User: The target is a bacterial 3-hydroxyacyl-[acyl-carrier-protein] dehydratase.

Target sequence: MLVQKEDIINYIPQRPPMVMIDKVIVAEDKIMRTGLHIEPTNVFVENGRFMPPGLMENIAQTAAARVGFIAKQKNEPVPLGFIGAVKDLEIIQLPEAGTDIETEIHITHEVFNATVVHGRVFQNNILMAQCEMKIFVPTNKN

Starting nanobody, numbered sequentially along the chain: QVQLQESGGGLVQAGGSLRLSCAASGSLSISSYMGWYRQAPGKQREFVAISILESTSQAGSVKGRFTISRDNAKNTVYLQMNSLEPEDTAVYYCNVFQAGQDYWGQGTQVTVSA

Backbone model:
Amino acid sequence: MLVQKEDIINYIPQRPPMVMIDKVIVAEDKIMRTGLHIEPTNVFVENGRFMPPGLMENIAQTAAARVGFIAKQKNEPVPLGFIGAVKDLEIIQLPEAGTDIETEIHITHEVFNATVVHGRVFQNNILMAQCEMKIFVPTNKN
Amino acid sequence: QVQLQESGGGLVQAGGSLRLSCAASGSLSISSYMGWYRQAPGKQREFVAISILESTSQAGSVKGRFTISRDNAKNTVYLQMNSLEPEDTAVYYCNVFQAGQDYWGQGTQVTVSA
Repeated sequence: MLVQKEDIINYIPQRPPMVMIDKVIVAEDKIMRTGLHIEPTNVFVENGRFMPPGLMENIAQTAAARVGFIAKQKNEPVPLGFIGAVKDLEIIQLPEAGTDIETEIHITHEVFNATVVHGRVFQNNILMAQCEMKIFVPTNKN
Repeated sequence: QVQLQESGGGLVQAGGSLRLSCAASGSLSISSYMGWYRQAPGKQREFVAISILESTSQAGSVKGRFTISRDNAKNTVYLQMNSLEPEDTAVYYCNVFQAGQDYWGQGTQVTVSA
């Protein structure tokens, strides 16, 4: 476990109740893997299921955690980013509350202030959702 | 604050079509999640379709029959429902999620008769 639940807010800009990852399991140059225990009280839980916007935020925050790891290595603040594009979106199945999900992203392209990832969310090795996501980190200009 | 108003529900015969609309008012980001959910009598509300940044996905049970689309100029999301079956009978809810906030419409009834 590279980052525990208690420390996760040091790697992403999101704060409660919008934190949708709670651990970092793998942090490599082109691969990031996170986990989340889905509390029944999570803001995205409806009728015991983790809703699609939660799955999307979970993927985006996995990408944000990579940016946070890089920022920490450079002794820089964790930047804010935003989702600029989504492609090949599939919501296959909604995970149950009270279970864990694991999310893996692969960096497919990286140019200046944009990163393209392919993200996959799993519950017990069953694919729940996937997409390509383009994340922008605005530059600090002027 | 976002306010949602659904329309287009009604009674339709099996095999027929309906188009649901949901107009959003207030300050709406183009990067918001807009979607449709449904709740049949005695059942939990379930996911139907979602739209985010020109990408869409539909639940497996309606894939190929229902299509979500979005008109950002009108802040409106649509659900085109084709080949309707009695099991599609439900209250259909529009949903918007943005900036940590979850907004729901009041729902529109769709009833599919045999």

Model: Every structure and binding outcome here is a computer prediction, not a measurement.

User: In the binder's CDR2, Ser55 touches target Val86 and Leu89, and Ser57 touches Leu89 and Ile91. They hydrogen-bond to the backbones of Val86 and Ile91, respectively. How does p.Ser55Trp/p.Ser57Phe alter recognition?

Model: Predicted recognition worsens sharply, and no reliable binding arrangement emerges. Large aromatics probably crowd a region where serines sit close to the target's backbone. The starting design remains the template, the best design so far.

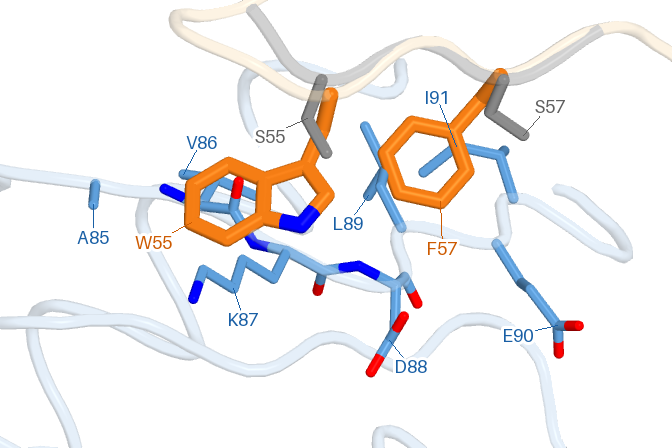
The p.Ser55Trp/p.Ser57Phe variant is overlaid on the template's pose near target Val86, Leu89 and Ile91, with old side chains gray, new ones orange and target residues blue. Dashes in these pictures mark polar contacts in a single prediction; the text counts only contacts that most of the models share.

User: Binder Ile52 rests on target Val86, and Phe97 in CDR3 on Met18, Phe44 and Pro53. Briefly, how does p.Ile52Tyr/p.Phe97Tyr change binding?

Model: It severely erodes predicted binding, leaving the nanobody's placement uncertain. Tyrosine may be too bulky at 52, but the pair cannot be separated here.

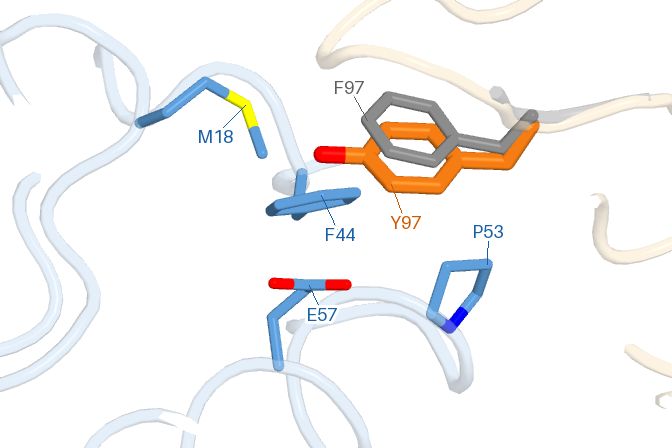
The p.Phe97Tyr substitution is overlaid on the template's pose beside target Met18, Phe44 and Pro53.

User: Is p.Ser55Tyr/p.Ser57Gly, replacing the serines along target Val86, Leu89 and Ile91, predicted to bind more strongly?

Model: No, it appears to bind far more weakly, with no dependable docking. A ring at 55 may not fit, and glycine could make the loop too flexible.

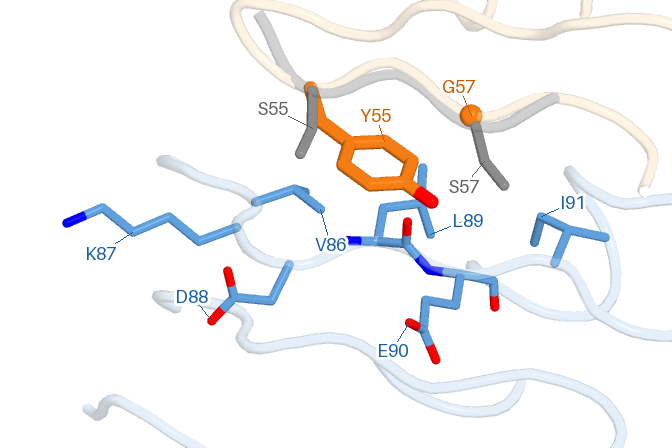
The p.Ser55Tyr/p.Ser57Gly variant is superimposed on the template's pose near target Val86, Leu89 and Ile91.

User: Binder Ser55 lies against target Val86 and Leu89, while Gly100 only grazes Met18. Does p.Ser55Phe/p.Gly100Met weaken binding?

Model: Yes, predicted binding drops steeply and the complex is poorly defined. The recurring aromatic at 55 is the likelier cause, though methionine may contribute.

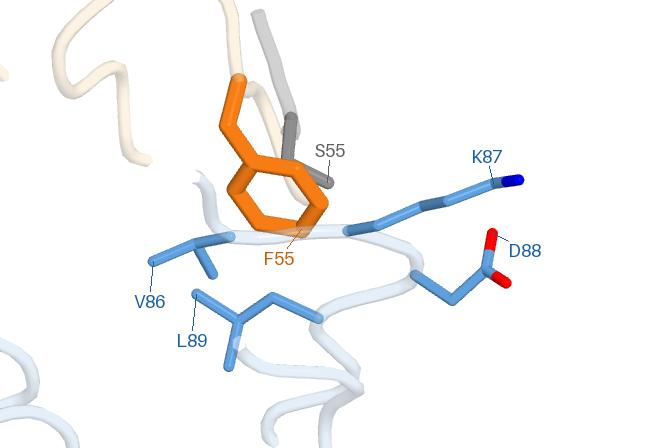
The p.Ser55Phe substitution is shown with target Val86 through Leu89.

User: In CDR1, Tyr33 contacts the target's helical Pro53 and Met56 and hydrogen-bonds to its Glu57. Binder Ile52 meets target Val86. Does p.Tyr33Thr/p.Ile52Val leave binding unchanged?

Model: No, computed binding goes far down, without a trustworthy pose. Both side chains shrink, and threonine probably cannot cover the helix as the ring does.

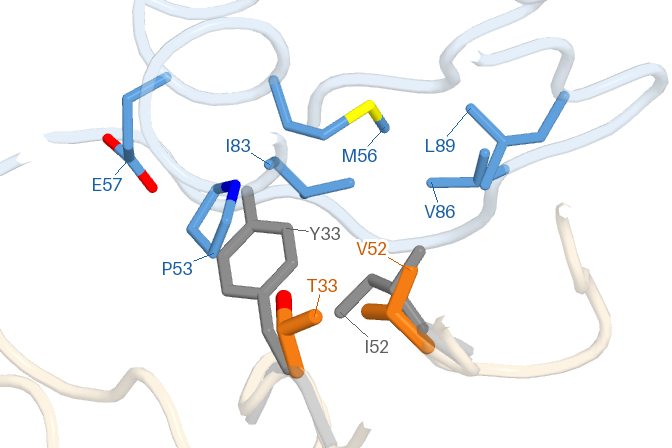
The p.Tyr33Thr/p.Ile52Val variant is placed on the template's pose near target Pro53, Met56, Glu57 and Val86.

User: Binder Leu53 lies along the target strand at Ile83, Gly84 and Ala85, and Tyr33 on the helix. Say what p.Tyr33Lys/p.Leu53Gln does to the interaction.

Model: It greatly loosens the predicted interaction, and no clear binding mode remains. Lysine could in principle pair with target Glu57, but both substitutions bring polar groups to largely nonpolar surfaces, a plausible cost.

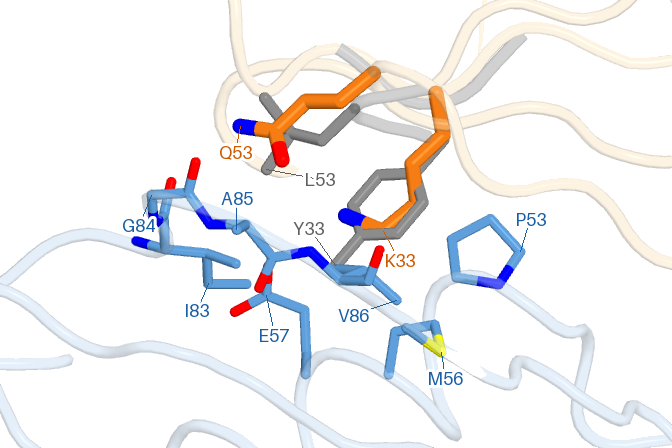
The p.Tyr33Lys/p.Leu53Gln variant is overlaid on the template's pose by target Met56, Glu57 and Ile83 through Val86.

User: Binder Ile50 sits against target Pro52 and Pro53, and Ser55 against Val86 and Leu89. How does p.Ile50Leu/p.Ser55Phe alter recognition?

Model: Modelled recognition becomes much worse, with the docking unresolved. Leucine is a conservative replacement, so suspicion falls mainly on phenylalanine.

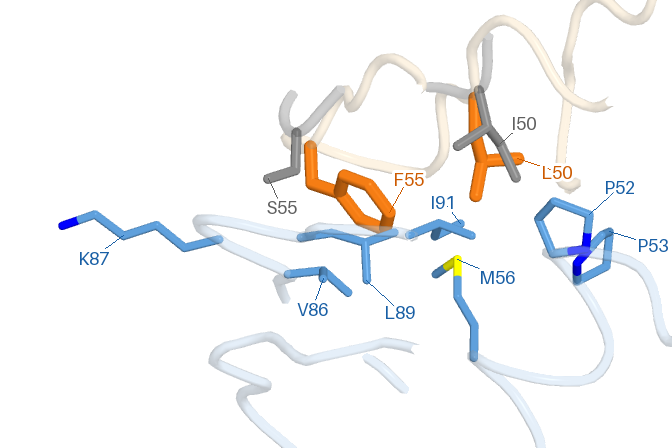
The p.Ile50Leu/p.Ser55Phe substitutions appear with target Pro52, Pro53, Val86 and Leu89.

User: Binder Leu53 covers target Ile83 through Ala85, and Ser55 bonds to Val86's backbone. How does p.Leu53Met/p.Ser55Trp change binding?

Model: It badly erodes expected binding, and the nanobody finds no convincing position. Methionine keeps 53 hydrophobic, so bulk at 55 is again the simpler explanation.

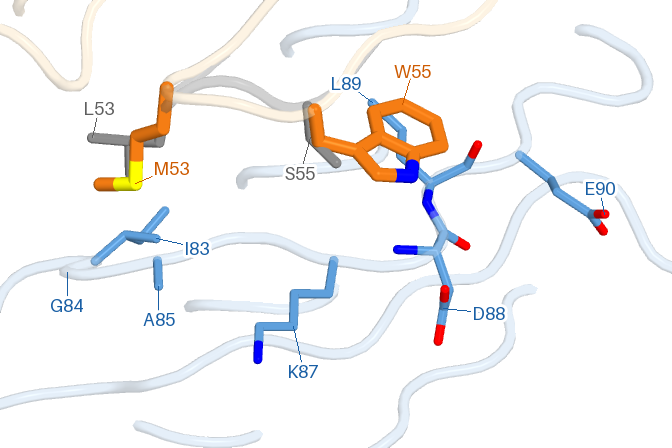
The p.Leu53Met/p.Ser55Trp variant is laid over the template's pose along target Ile83 through Ala85 and Lys87 through Glu90.

User: Binder Tyr33 engages target Pro53, Met56 and Glu57, and Ser55 engages Val86 and Leu89. Is p.Tyr33Trp/p.Ser55Phe predicted to bind more strongly?

Model: No, it appears far weaker and lacks a credible pose. Every aromatic tried at 55 accompanies such a loss, so this says little about tryptophan at 33.

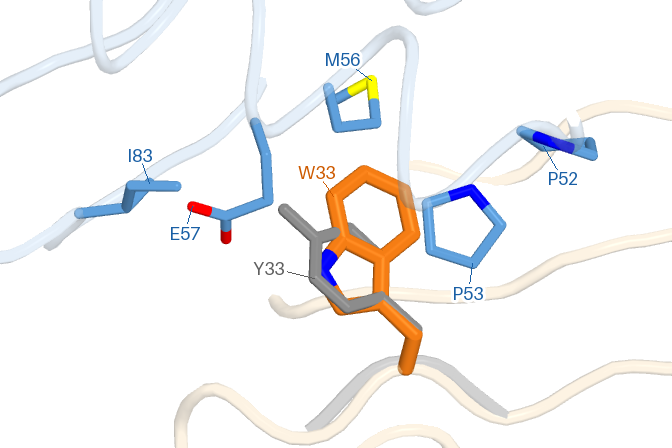
The p.Tyr33Trp substitution is overlaid on the template's pose beside target Pro53, Met56 and Glu57.

User: Binder Ser55 hydrogen-bonds to target Val86, and Phe97 contacts Met18, Phe44 and Pro53. Does p.Ser55Ala/p.Phe97Tyr weaken binding?

Model: No, predicted binding looks about the same, and the template stays. Ala55 loses the hydrogen bond but still touches target Val86 and Leu89, suggesting that small size matters more than the hydroxyl. Tyr97 keeps target Phe44 and Pro53 but not Met18. Binder Ile52 leaves Val86, while binder Trp104 and Asp102 approach target Glu46, the latter bringing like charges together. Since Tyr97 is tolerated here, Tyr52 looks the likelier problem in their earlier pairing.

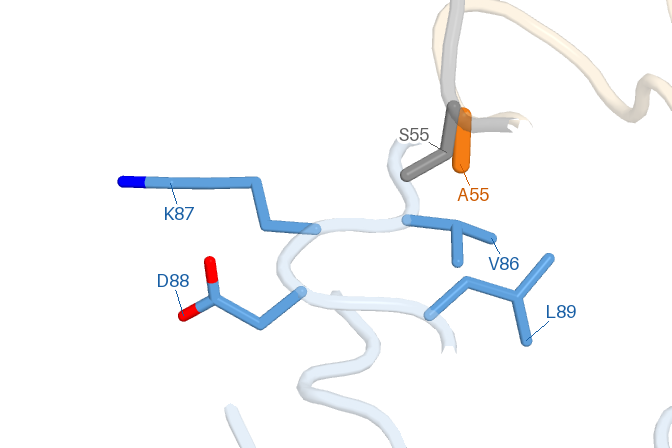
The p.Ser55Ala substitution is shown beside target Val86 through Leu89.

User: Binder Ser57 touches target Leu89 and bonds to Ile91's backbone, while Gln58 just brushes Ile91. Does p.Ser57Asp/p.Gln58Lys leave binding unchanged?

Model: No, predicted binding falls heavily, and the pose becomes unreliable. Aspartate may be poorly suited to a hydrophobic spot near the target's acidic Glu90, though lysine's role is unknown.

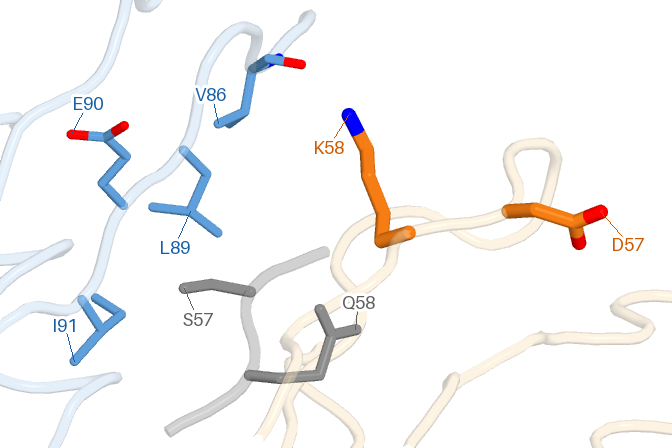
The p.Ser57Asp/p.Gln58Lys variant is superimposed on the template's pose near target Leu89, Glu90 and Ile91.

User: Binder Ser55 contacts target Val86 and Leu89, and Gly100 scarcely reaches Met18. Say what p.Ser55Ala/p.Gly100Ala does to the interaction.

Model: It tightens the predicted interaction, and this variant becomes the template. Ala55 keeps both neighbours without the hydrogen bond, and Ala100 now rests against target Met18. The added methyl at 100 may fill a small gap, but neither substitution is tested alone.

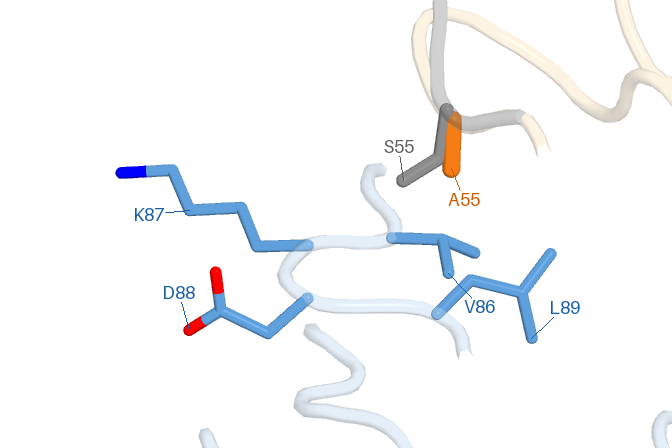
The p.Ser55Ala substitution appears alongside target Val86, Lys87, Asp88 and Leu89.

User: In this template, Ile52 only skims target Met56, Val86 and Leu89, while Ala55 nestles against the last two. How does p.Ile52Thr/p.Ala55Asp alter recognition?

Model: Predicted recognition worsens greatly, with no well-defined complex. Burying aspartate against hydrophobic residues, near target Asp88, is probably costly, and threonine adds further polarity.

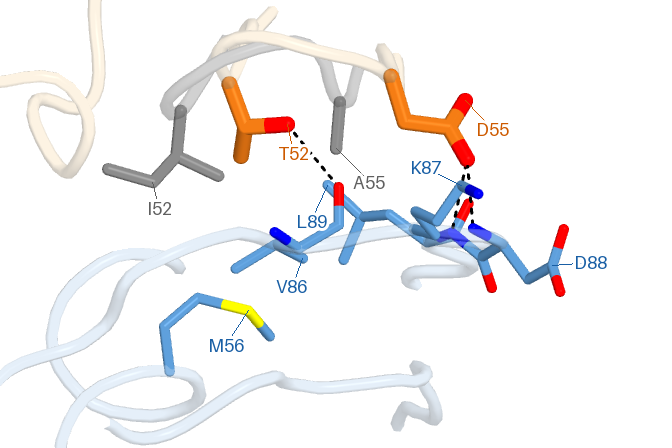
The p.Ile52Thr/p.Ala55Asp substitutions are shown with target Met56 and Val86 through Leu89.

User: Binder Ser32 has no lasting target contact, and Asp102 in CDR3 lies close to target Glu46. How does p.Ser32Ala/p.Asp102Ser change binding?

Model: It boosts predicted binding, and both substitutions enter the template. Neither new residue holds a consistent contact, but the binder's framework gains some: Tyr37 with target Pro52, and Trp104 with Met51. Relief of repulsion between the acids is a plausible reason, although Ala32 could also help.

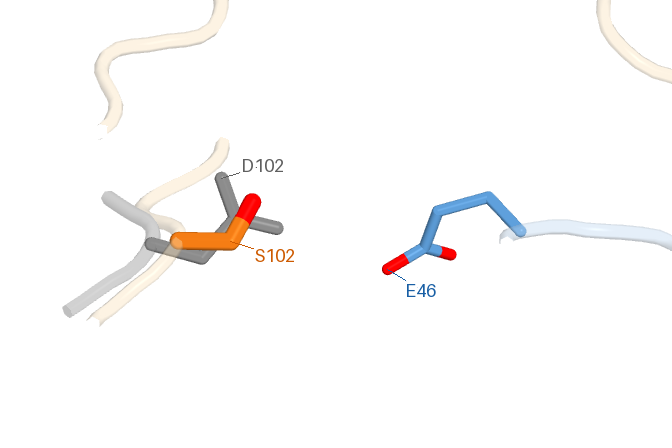
The p.Asp102Ser substitution is shown near target Glu46.

User: Neither Ile30 in CDR1 nor Ala99 in CDR3 consistently touches the target. Is p.Ile30Gly/p.Ala99Gly predicted to bind more strongly?

Model: Yes, it appears to bind more strongly and becomes the template. Gly30 stays clear, and Gly99 only grazes target Phe44. Binder Phe97 gains target Glu46 and Met51, and Ala100 moves from Met18 to Val43. Binder Tyr37 loses target Pro52, and Ile50 loses Pro53. Glycine may let the loops settle differently, but the substituted residues' own contacts do not explain the gain.

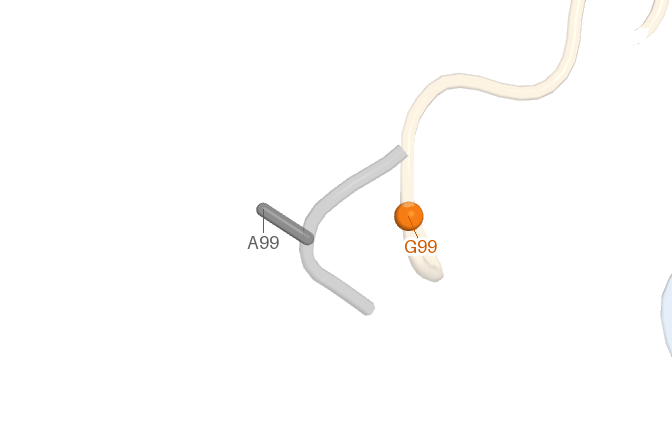
The p.Ala99Gly substitution is shown with no target residue close enough to draw.

User: Binder Ser57 now lies along target Leu89 through Ile91, still bonded to Ile91's backbone. Phe97 contacts target Phe44, Glu46, Met51 and Pro53. Does p.Ser57Leu/p.Phe97Ser weaken binding?

Model: Yes, the predicted loss is large. Leu57 keeps its neighbours but loses the hydrogen bond, and Ser97 reaches only target Pro53. Binder Phe47 slips off target Ile91 and Leu94, and Ala55 off Leu89. Gains elsewhere, including binder Tyr33 bonding to target Glu57, do not compensate. Removing the ring probably leaves a hydrophobic patch poorly filled.

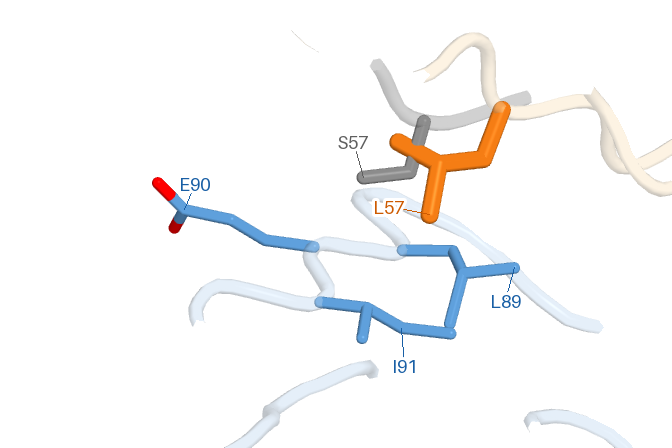
The p.Ser57Leu substitution is shown against target Leu89, Glu90 and Ile91.

User: Binder Leu53 touches target Ile83 and Ala85, and Phe97 occupies the patch around Phe44 and Met51. Does p.Leu53Trp/p.Phe97Tyr leave binding unchanged?

Model: No, computed binding goes down. Trp53 makes only glancing contact with target Ile83 and Val86. Tyr97 keeps the ring's contacts and adds a hydrogen bond to target Glu46. Binder Tyr33 and Ile52 gain contacts, while Phe47 leaves target Pro52. Given the earlier tolerance of Tyr97, tryptophan's poor fit against the strand is the likelier cause.

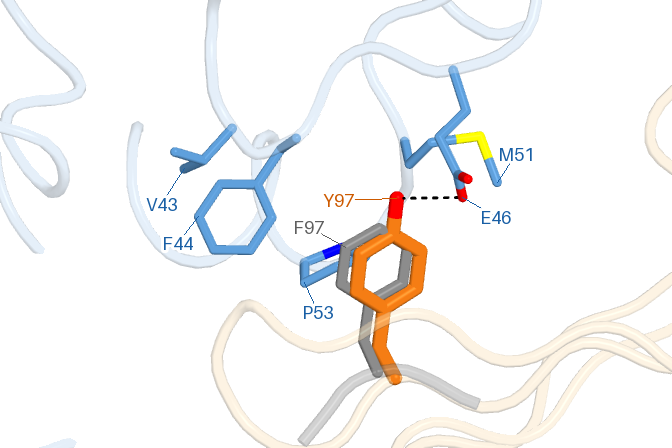
The p.Phe97Tyr substitution is shown among target Phe44, Glu46, Met51 and Pro53.

User: Binder Ser57 bonds to target Ile91, and Phe97 meets Phe44, Glu46, Met51 and Pro53. Say what p.Ser57Pro/p.Phe97Glu does to the interaction.

Model: It loosens the predicted interaction drastically. Pro57 touches target Leu89 and Ile91 but cannot donate a hydrogen bond. Glu97 retains only target Phe44 and Pro53, and the template's bond from binder Ser102 to target Glu46 disappears. Glutamate probably suits neither the hydrophobic patch nor the nearby acid, and proline may distort CDR2.

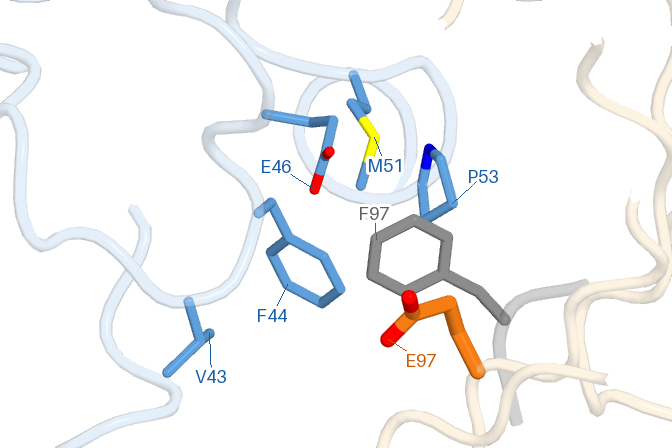
The p.Phe97Glu substitution is shown among target Val43, Phe44, Glu46, Met51 and Pro53.

User: Which design is best overall?

Model: It is p.Ile30Gly/p.Ser32Ala/p.Ser55Ala/p.Ala99Gly/p.Gly100Ala/p.Asp102Ser, predicted to bind far better than the start, with a confidently modelled interface.

Its sequence: QVQLQESGGGLVQAGGSLRLSCAASGSLSGSAYMGWYRQAPGKQREFVAISILEATSQAGSVKGRFTISRDNAKNTVYLQMNSLEPEDTAVYYCNVFQGAQSYWGQGTQVTVSA

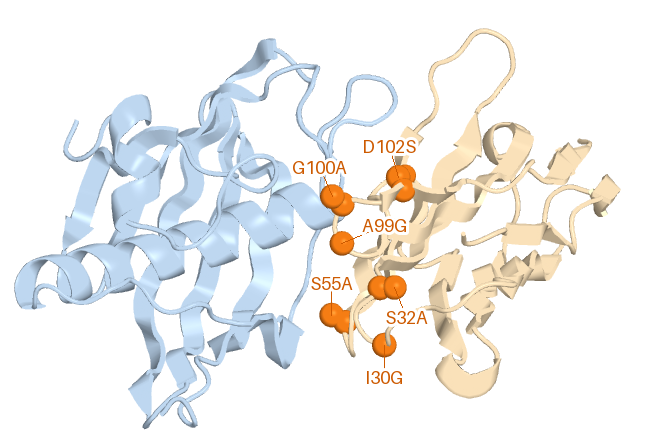
The final complex shows the target in pale blue and the binder in pale orange, with side chains that differ from the start as orange spheres.

User: What does this target want from a binder?

Model: The predictions favor a mostly hydrophobic interface with small side chains at its close approaches. Because substitutions come in pairs, individual preferences remain inferences.

They favor keeping binder Tyr33 on target Pro53 and Met56, Leu53 on Ile83 and Ala85, and an aromatic at 97 against Phe44, Met51 and Pro53. Binder Tyr37, Phe47, Ile50 and Trp104 extend the packing across target Met51, Pro52, Ile91 and Leu94. Binder position 55 suits a small, uncharged residue against target Val86 and Leu89, and 57 suits serine, bonded to Ile91's backbone.

Around the target's acids, they favor hydrogen-bond donors or positive charge: binder Ser102 and Trp104 bond to Glu46, and Lys63 forms a salt bridge with Glu90. The best design also has glycine at 30 and 99 and alanine at 32 and 100, with Ala100 touching target Val43.

They disfavor aromatics at 55, extra bulk at 52 or 53, loss of the ring at 33 or 97, replacement of Ser57, and acidic residues at 55, 57, 97 or 102.